Researcher: The target is a DUF222 domain-containing protein from Actinomycetes, possibly just one domain of it: MSRSEGRPTLVRATDAAAGLKSGTWESVHALAVLAMVSRDSSVLERAHTTAAGLKPGTWESVVALARLAEAEQDLGSIA

The starting antibody Fv is: VH: QVQLQQSGAELVRPGTSVKVSCKASGYTFTVLNMEWIKQRPGQGLEWIGVISPRNGETNYNEKFRVKATLTADKSSSTAYMQLSSLTSDDSAVYFCARDSFDYWGQGTLVTVSA VL: DIVMTQAAPSVPVTPGESVSISCRSSKSLLTSNGYAELFWFLQRPGQSPQVLIYRTFLRASGVPDRFSGSGSGTAFTLRISRVEAEDVGVYYCMQSLESPRTFGSGTRLEIK

A model of the two together, with the target as the first chain:
Amino acid sequence: MSRSEGRPTLVRATDAAAGLKSGTWESVHALAVLAMVSRDSSVLERAHTTAAGLKPGTWESVVALARLAEAEQDLGSIA
Amino acid sequence: QVQLQQSGAELVRPGTSVKVSCKASGYTFTVLNMEWIKQRPGQGLEWIGVISPRNGETNYNEKFRVKATLTADKSSSTAYMQLSSLTSDDSAVYFCARDSFDYWGQGTLVTVSA
Amino acid sequence: DIVMTQAAPSVPVTPGESVSISCRSSKSLLTSNGYAELFWFLQRPGQSPQVLIYRTFLRASGVPDRFSGSGSGTAFTLRISRVEAEDVGVYYCMQSLESPRTFGSGTRLEIK
Repeated sequence: MSRSEGRPTLVRATDAAAGLKSGTWESVHALAVLAMVSRDSSVLERAHTTAAGLKPGTWESVVALARLAEAEQDLGSIA
Repeated sequence: QVQLQQSGAELVRPGTSVKVSCKASGYTFTVLNMEWIKQRPGQGLEWIGVISPRNGETNYNEKFRVKATLTADKSSSTAYMQLSSLTSDDSAVYFCARDSFDYWGQGTLVTVSA
Repeated sequence: DIVMTQAAPSVPVTPGESVSISCRSSKSLLTSNGYAELFWFLQRPGQSPQVLIYRTFLRASGVPDRFSGSGSGTAFTLRISRVEAEDVGVYYCMQSLESPRTFGSGTRLEIK
């Protein structure tokens, strides 16, 4: 059945994410959301690395980092 | 360049304990959970358990709950696995791997010999 | 525990041709989101395992597109097209739906 063969939309989202720029709050936000939707720890690590370039002290960076923190808690839960 | 560097091979006697280390570099240690896997020659792979370096929470394969104790030290970016009351069945290569299993340590051979 | 079965202990292949490696689980690996939590690894001689595929069909970073995964909730296939000498090793499936995570027994890929 096509449902049992996987989820092409998830593959498309992952492929689209390849073009995200390092160091932008938009990229951090998008990668954090993708990590949670996909349950993909490698996307989480990329989100964390991307966040290293964020400018401190902007409200956009605060929102992106909060989203990243949410993804870290969600994927890091061992329950 | 992500790296998980494990401690060296151990030759130990039955009834003793051993502690294997796994030092992480090239990423932020607390972001990803650390998994531990056992491989005996010709016996395939067995999952031992997982630890969150952020808060120290663990989940063990019930088969290893008494045998293995997982810990992590944030300050040194190092995860540890202690194996207690060693028997010949514990002779194996032990791997650490970070979540997503995209990077593995090089493995630590533990040989338990009378 | 979920039992993972790789019925073939080895499969032969001629370089340049394609091969499929099968894995079955004793229980559906689908999550409530409709994704099956299934990994494929390659372990080359003397090396640590290397992830190839996660979530049944997603290629890990750096893995060539000649590796592809497919499957249902309980039956899974790794396909390797245009097999190269460096593809020799043991292929393991692993489920990550439930604790404990469990591996198949491995399938050795052999060049004829």

Modeller: Every structure and binding effect discussed here is computed, and none has been measured.

Researcher: Each chain is numbered sequentially, with H: for heavy, L: for light and no prefix for the target. What happens with serine in place of H:Tyr27, which rests against Glu45, and tyrosine in place of L:Leu58, which lies on Leu10 and Val11?

Modeller: Predicted binding is reduced. The mutant has no reliable pose, so its contacts are unknown. Serine may be too short to reach Glu45, or tyrosine may fit the hydrophobic patch poorly.

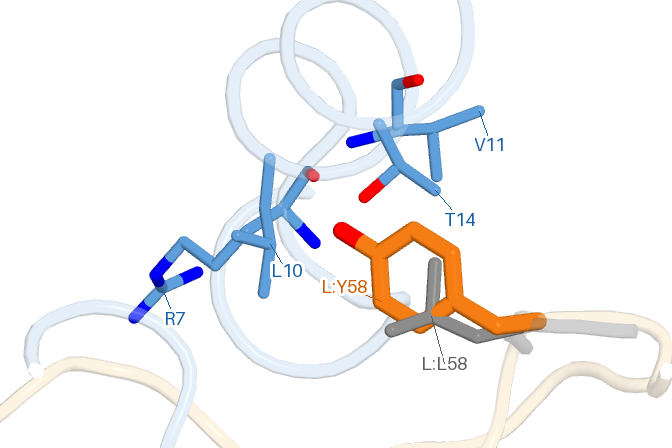
Tyrosine in place of L:Leu58, overlaid on the parent's pose near Leu10 and Val11, with the old side chain gray, the new one orange and target residues blue. Here and below, any dashes link polar atoms that lie close in one sampled model; the text follows the consensus of the predictions, so the two can differ.

Researcher: What about leucine in place of both H:Val31 and H:Asp99? The valine sits against Leu44 and His48, while the aspartate only grazes Ser41 and Leu75.

Modeller: The modelled interaction gets much stronger, and this mutant becomes the parent sequence. H:Leu31 keeps the valine's contacts and also reaches Glu45 and Glu72. H:Leu99 packs against Leu75, its backbone hydrogen-bonds to Ser41, and neighbouring H:Ser100 now bonds to Ser41 too. Longer reach and a nonpolar partner for Leu75 probably outweigh a lost hydrogen bond from L:Arg55 to Ser38, though the credit cannot be divided.

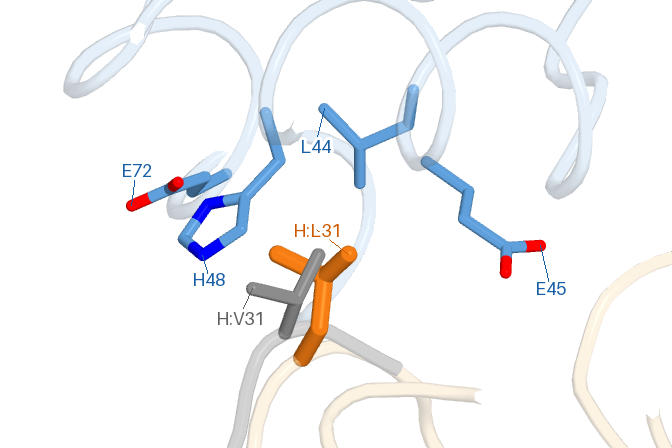
Leucine in place of H:Val31, with Leu44, Glu45, His48 and Glu72.

Researcher: H:Asn33 hydrogen-bonds to the Gly76 backbone, and H:Asn59 leans on Ile78. Suppose we put alanine in place of the former and serine in place of the latter?

Modeller: That is predicted to destabilize the complex greatly. Both smaller residues merely brush Ile78, and H:Leu31 loses His48. Alanine's side chain cannot hydrogen-bond, so the missing link to Gly76 is a plausible cause.

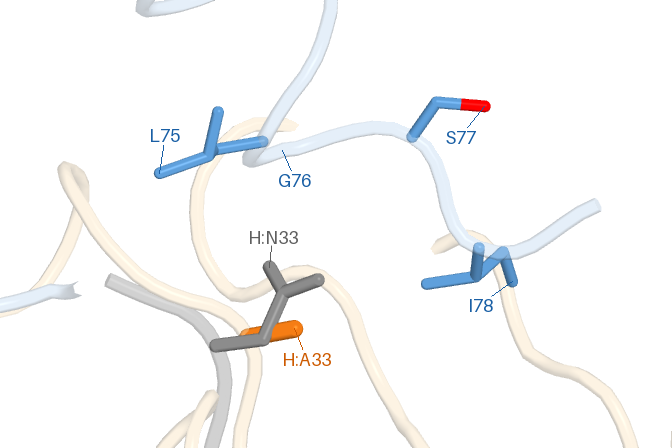
Alanine in place of H:Asn33, beside Gly76 and Ile78.

Researcher: Take proline in place of H:Asn33, phenylalanine in place of H:Pro53, isoleucine in place of H:Leu99 and threonine in place of H:Ser100. H:Pro53 has no steady target contact, while the others hold Gly76, Leu75 and Ser41.

Modeller: Predicted binding is sharply reduced. Proline touches Gly76 and Ile78 without the hydrogen bond, and phenylalanine finds no partner. Isoleucine loses Leu75, and threonine bonds to Ser41 but no longer to its backbone. Both replacements branch close to the main chain, which may suit this loop poorly, but no single mutation can be blamed.

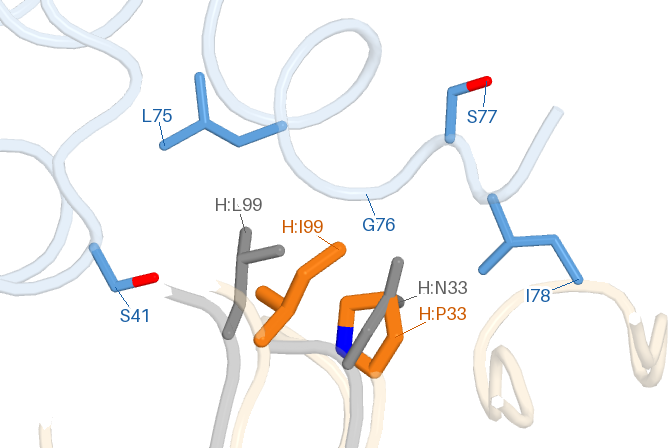
Proline in place of H:Asn33 and isoleucine in place of H:Leu99, with Ser41, Leu75, Gly76 and Ile78.

Researcher: And lysine in place of H:Tyr27, which now only skims Glu45, with phenylalanine in place of H:Leu32, which contacts Ser41?

Modeller: The modelled interaction gets weaker. Lysine makes no lasting contact, despite its charge complementing Glu45. Phenylalanine spreads onto Leu44 and Glu45 just as H:Leu31 loses them, suggesting that the ring displaces a useful neighbour.

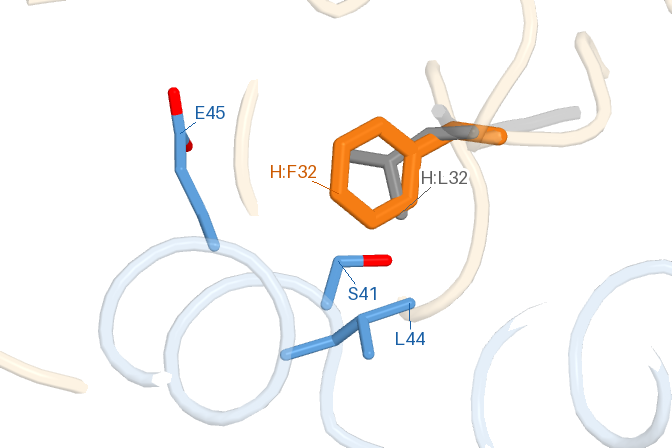
Phenylalanine in place of H:Leu32, with Ser41, Leu44 and Glu45.

Researcher: H:Thr28 is at the fringe of His48. How does methionine in place of it fare, together with leucine in place of H:Asn59 on Ile78?

Modeller: Predicted binding is essentially unchanged, so the parent sequence stays. Methionine settles against His48 and leucine maintains the Ile78 contact. These positions seem to tolerate nonpolar side chains without an evident gain.

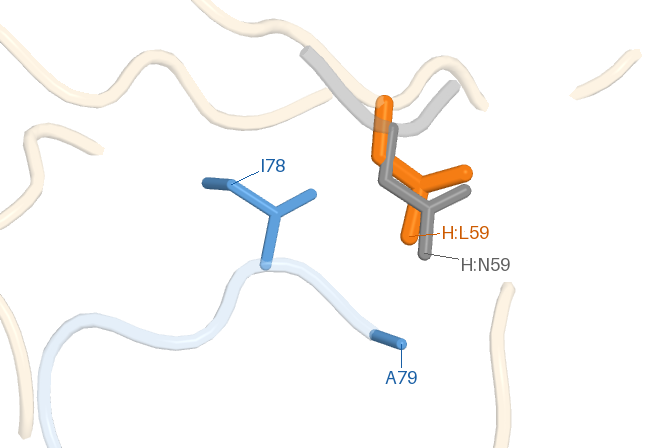
Leucine in place of H:Asn59, near Ile78 and Ala79.

Researcher: Framework residue L:Tyr54 packs against Asp40 and hydrogen-bonds to it, and L:Phe57 touches Pro8. What of aspartate in place of the tyrosine and leucine in place of the phenylalanine?

Modeller: The pair is predicted to destabilize the complex. Aspartate loses Asp40, leucine has no steady partner, and L:Arg55 gives up its contacts with Val37 and Ser38. The rings probably supply needed reach, and an aspartate would tend to repel Asp40.

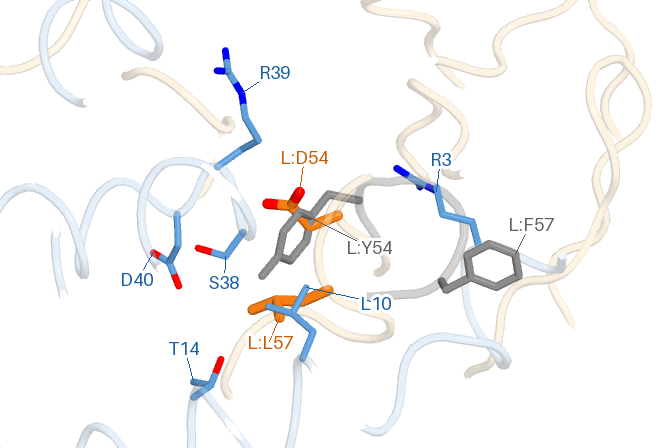
Leucine in place of L:Phe57 and aspartate in place of L:Tyr54, with the old binder overlaid on the new pose near Leu10, Arg39 and Asp40.

Researcher: Consider alanine in place of H:Ser52, lysine in place of H:Leu99, threonine in place of H:Ser100 and tryptophan in place of L:Leu58. The originals meet Ile78, Leu75, Ser41 and the Leu10–Val11 patch, respectively.

Modeller: Here the modelled interaction gets far weaker, and no trustworthy pose emerges. A charge beside Leu75 or a bulky ring at L:58 could be responsible, but that is conjecture.

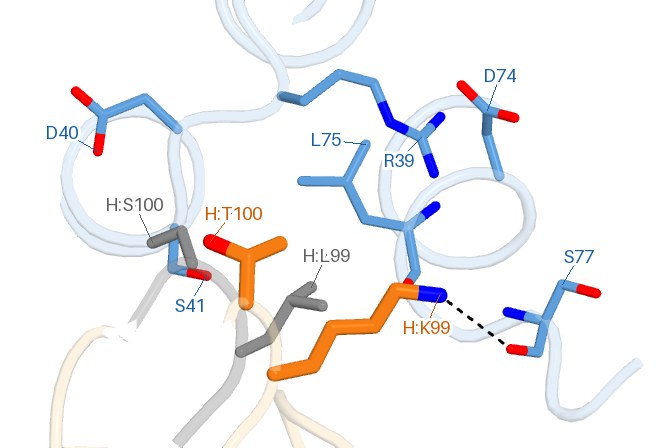
Lysine in place of H:Leu99 and threonine in place of H:Ser100, near Ser41 and Leu75.

Researcher: What if we put valine back in place of H:Leu31, with aspartate in place of H:Ser52, glycine in place of H:Asp102 and lysine in place of L:Tyr35? The leucine spans Leu44 to Glu72, the serine touches Ile78, H:Asp102 lies near like-charged Asp40, and the tyrosine packs on Leu10 and bonds to its backbone.

Modeller: Predicted binding is greatly reduced, with the pose too uncertain to read. Any relief of repulsion at Asp40 is apparently outweighed, perhaps by the shorter valine and by charges placed beside hydrophobic Ile78 and Leu10.

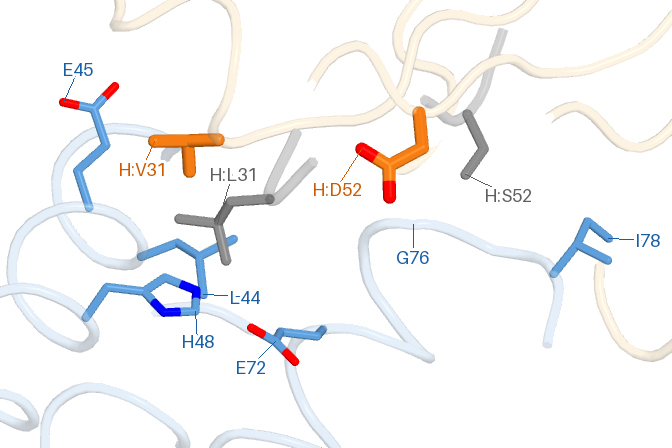
Valine in place of H:Leu31 and aspartate in place of H:Ser52, with Leu44, His48 and Ile78.

Researcher: H:Arg98 forms a salt bridge with Glu45. What about lysine in place of it, plus glutamate in place of H:Leu99, phenylalanine in place of H:Asp102 and tryptophan in place of L:Tyr35, which sit by Leu75, Asp40 and Leu10?

Modeller: These are predicted to destabilize the complex severely, again leaving no dependable pose. Glutamate returns a negative charge to the position facing Leu75, which may be costly, although any of the mutations could contribute.

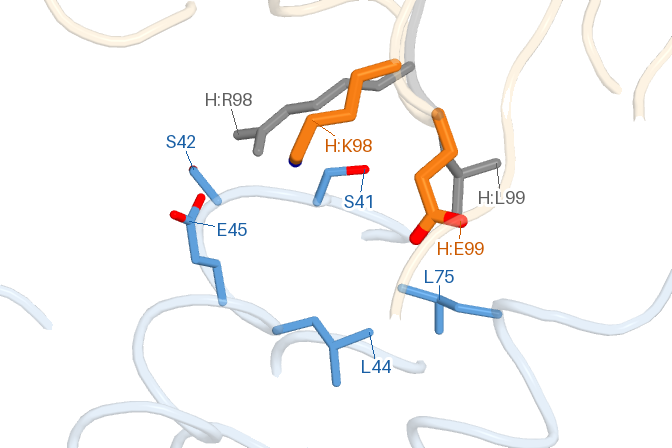
Glutamate in place of H:Leu99 and lysine in place of H:Arg98, overlaid on the parent's pose near Ser41, Glu45 and Leu75.

Researcher: H:Gly26 scarcely touches Glu45, and L:Glu37 scarcely touches Arg39. What do alanine in place of the glycine and aspartate in place of the glutamate do?

Modeller: Predicted binding is improved, and both join the parent sequence. Their own contacts do not explain it: alanine has no steady partner, and aspartate still only grazes Arg39. Elsewhere, H:Leu32 reaches Glu45, H:Asp102 hydrogen-bonds to Ser42 and L:Tyr35 gains Val37, so the loops may be settling differently.

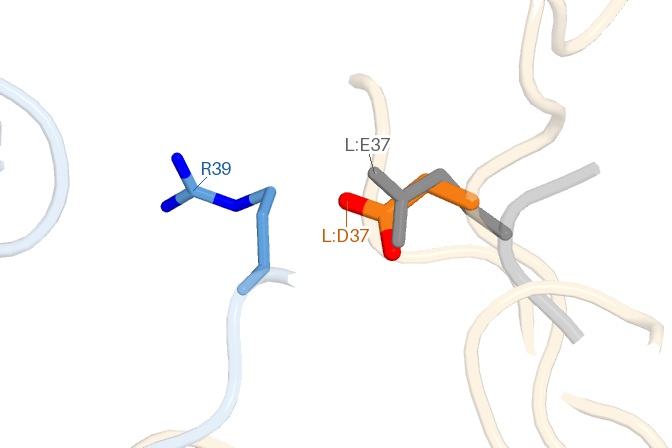
Aspartate in place of L:Glu37, near Arg39.

Researcher: How about methionine in place of H:Asn33, the Gly76 partner, and valine in place of L:Tyr35, which now covers Leu10 and Val37?

Modeller: The modelled interaction gets much weaker. Methionine lies along Gly76, Ser77 and Ile78 without the hydrogen bond, and valine keeps only Leu10. A bond from H:Asn59 to the Ile78 backbone also disappears. As with alanine and proline, the result suggests that packing cannot replace the H:Asn33 amide, though that residue never changes alone.

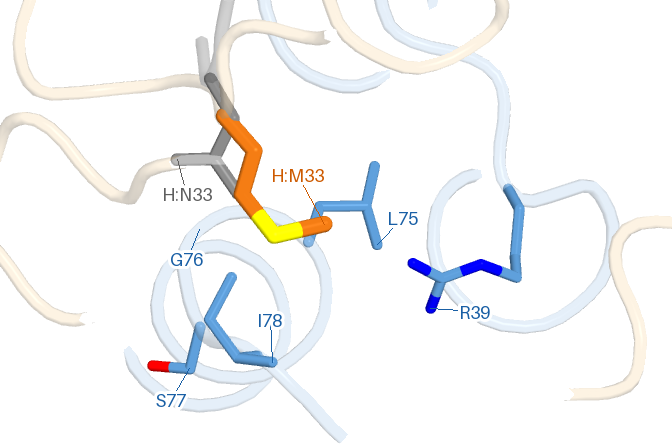
Methionine in place of H:Asn33, along Gly76, Ser77 and Ile78.

Researcher: Suppose we have asparagine in place of H:Leu99, phenylalanine in place of L:Tyr35, glutamate back in place of L:Asp37 and tyrosine in place of L:Phe57. The originals contact Ser41 and Leu75, Leu10 and Val37, Arg39 faintly, and Pro8.

Modeller: Predicted binding is heavily reduced. Asparagine keeps the backbone bond to Ser41 but loses Leu75, and H:Ser100 loses a bond to Ser41. Phenylalanine gives up Val37, glutamate remains marginal, and tyrosine shifts to Val11. Lost nonpolar packing is a likely contributor.

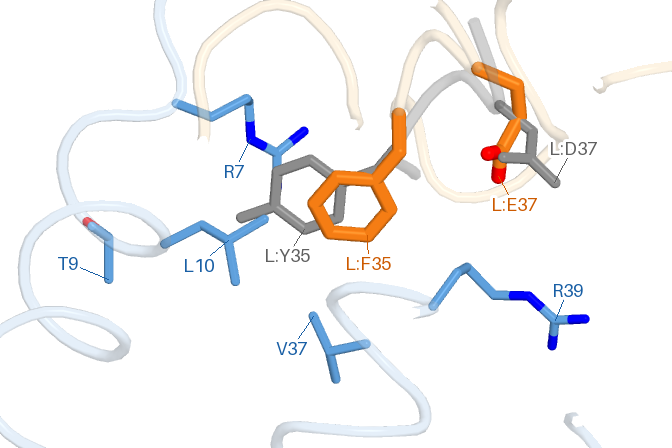
Phenylalanine in place of L:Tyr35 and glutamate in place of L:Asp37, with Leu10, Val37 and Arg39.

Researcher: And tyrosine in place of H:Leu31, which nestles among Leu44, Glu45, His48 and Glu72, with leucine in place of L:Arg101, which just brushes Ala79?

Modeller: That combination is predicted to destabilize the complex substantially. Tyrosine retains only His48, and the new leucine has no stable contact. The ring may be too large for a site that leucine fills more fully than valine, though removing the arginine could also matter.

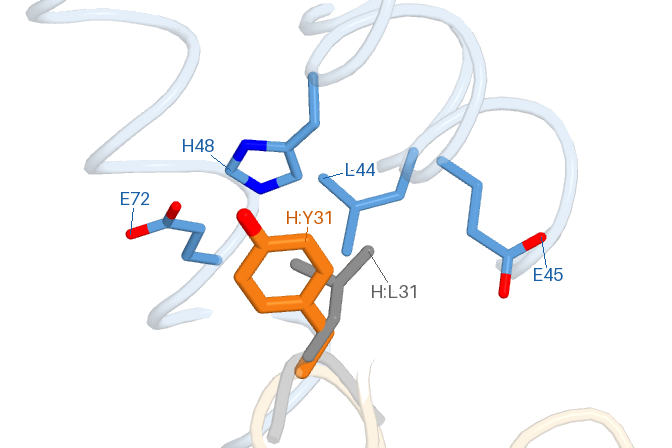
Tyrosine in place of H:Leu31, with Leu44, Glu45, His48 and Glu72.

Researcher: What of lysine in place of H:Arg54, aspartate in place of L:Thr31, tyrosine in place of L:Asn33 and alanine in place of L:Ser99? The threonine has no steady contact, and the others only skim Glu72, Met36 and Val37, and Ala79, respectively.

Modeller: They are predicted to stabilize the complex, and all are kept. L:Tyr33 packs against Met36 and Val37, a hydrophobic surface suited to a ring. L:Asp31 edges toward positively charged Arg39, alanine still brushes Ala79, and lysine has no steady partner. H:Arg98 and H:Asp102 gain hydrogen bonds to Ser42 and Ser41, respectively. The tyrosine is a plausible contributor, but no mutant isolates it.

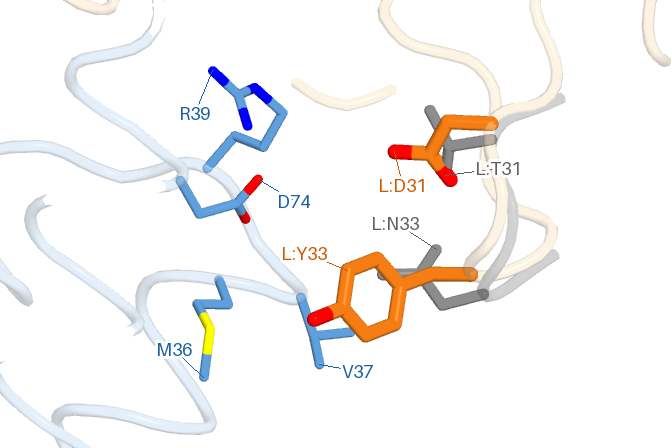
Tyrosine in place of L:Asn33 and aspartate in place of L:Thr31, with Met36, Val37 and Arg39.

Researcher: Which design comes out best overall?

Modeller: That last mutant, with a confidently modelled interface and predicted binding far above the start: VH: QVQLQQSGAELVRPGTSVKVSCKASAYTFTLLNMEWIKQRPGQGLEWIGVISPKNGETNYNEKFRVKATLTADKSSSTAYMQLSSLTSDDSAVYFCARLSFDYWGQGTLVTVSA VL: DIVMTQAAPSVPVTPGESVSISCRSSKSLLDSYGYADLFWFLQRPGQSPQVLIYRTFLRASGVPDRFSGSGSGTAFTLRISRVEAEDVGVYYCMQSLEAPRTFGSGTRLEIK

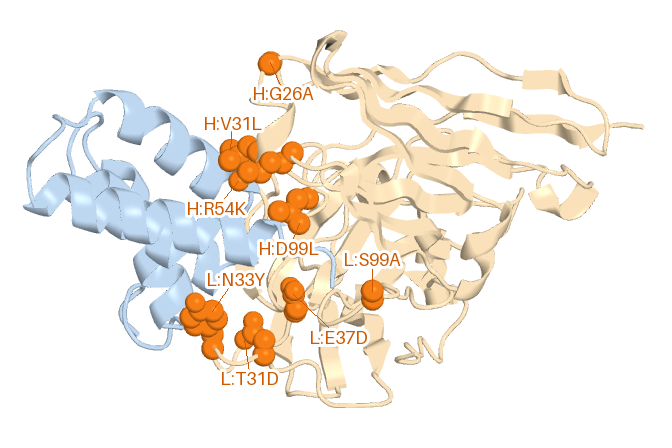
The final complex, with the target pale blue, the binder pale orange and side chains that differ from the start as orange spheres.

Researcher: So what does this target want from a binder?

Modeller: The predictions favor leucine at H:31, between Leu44 and Glu72, and at H:99, against Leu75. They favor hydrogen bonding from H:Asn33 to Gly76, from H:Ser100 and H:Asp102 around Ser41 and Ser42, and from L:Tyr54 to Asp40. Opposite charges pair H:Arg98 with Glu45 and L:Asp37 with Arg39. Rings at L:33, L:35 and L:57, together with L:Leu58, cover the hydrophobic surfaces around Leu10, Val11, Met36 and Val37.

They disfavor rings at H:31, H:32 or L:58, polar or charged side chains at H:99, loss of the H:Asn33 amide, and replacing L:Tyr35 or L:Tyr54. Since the mutations always come in groups, each preference remains an inference.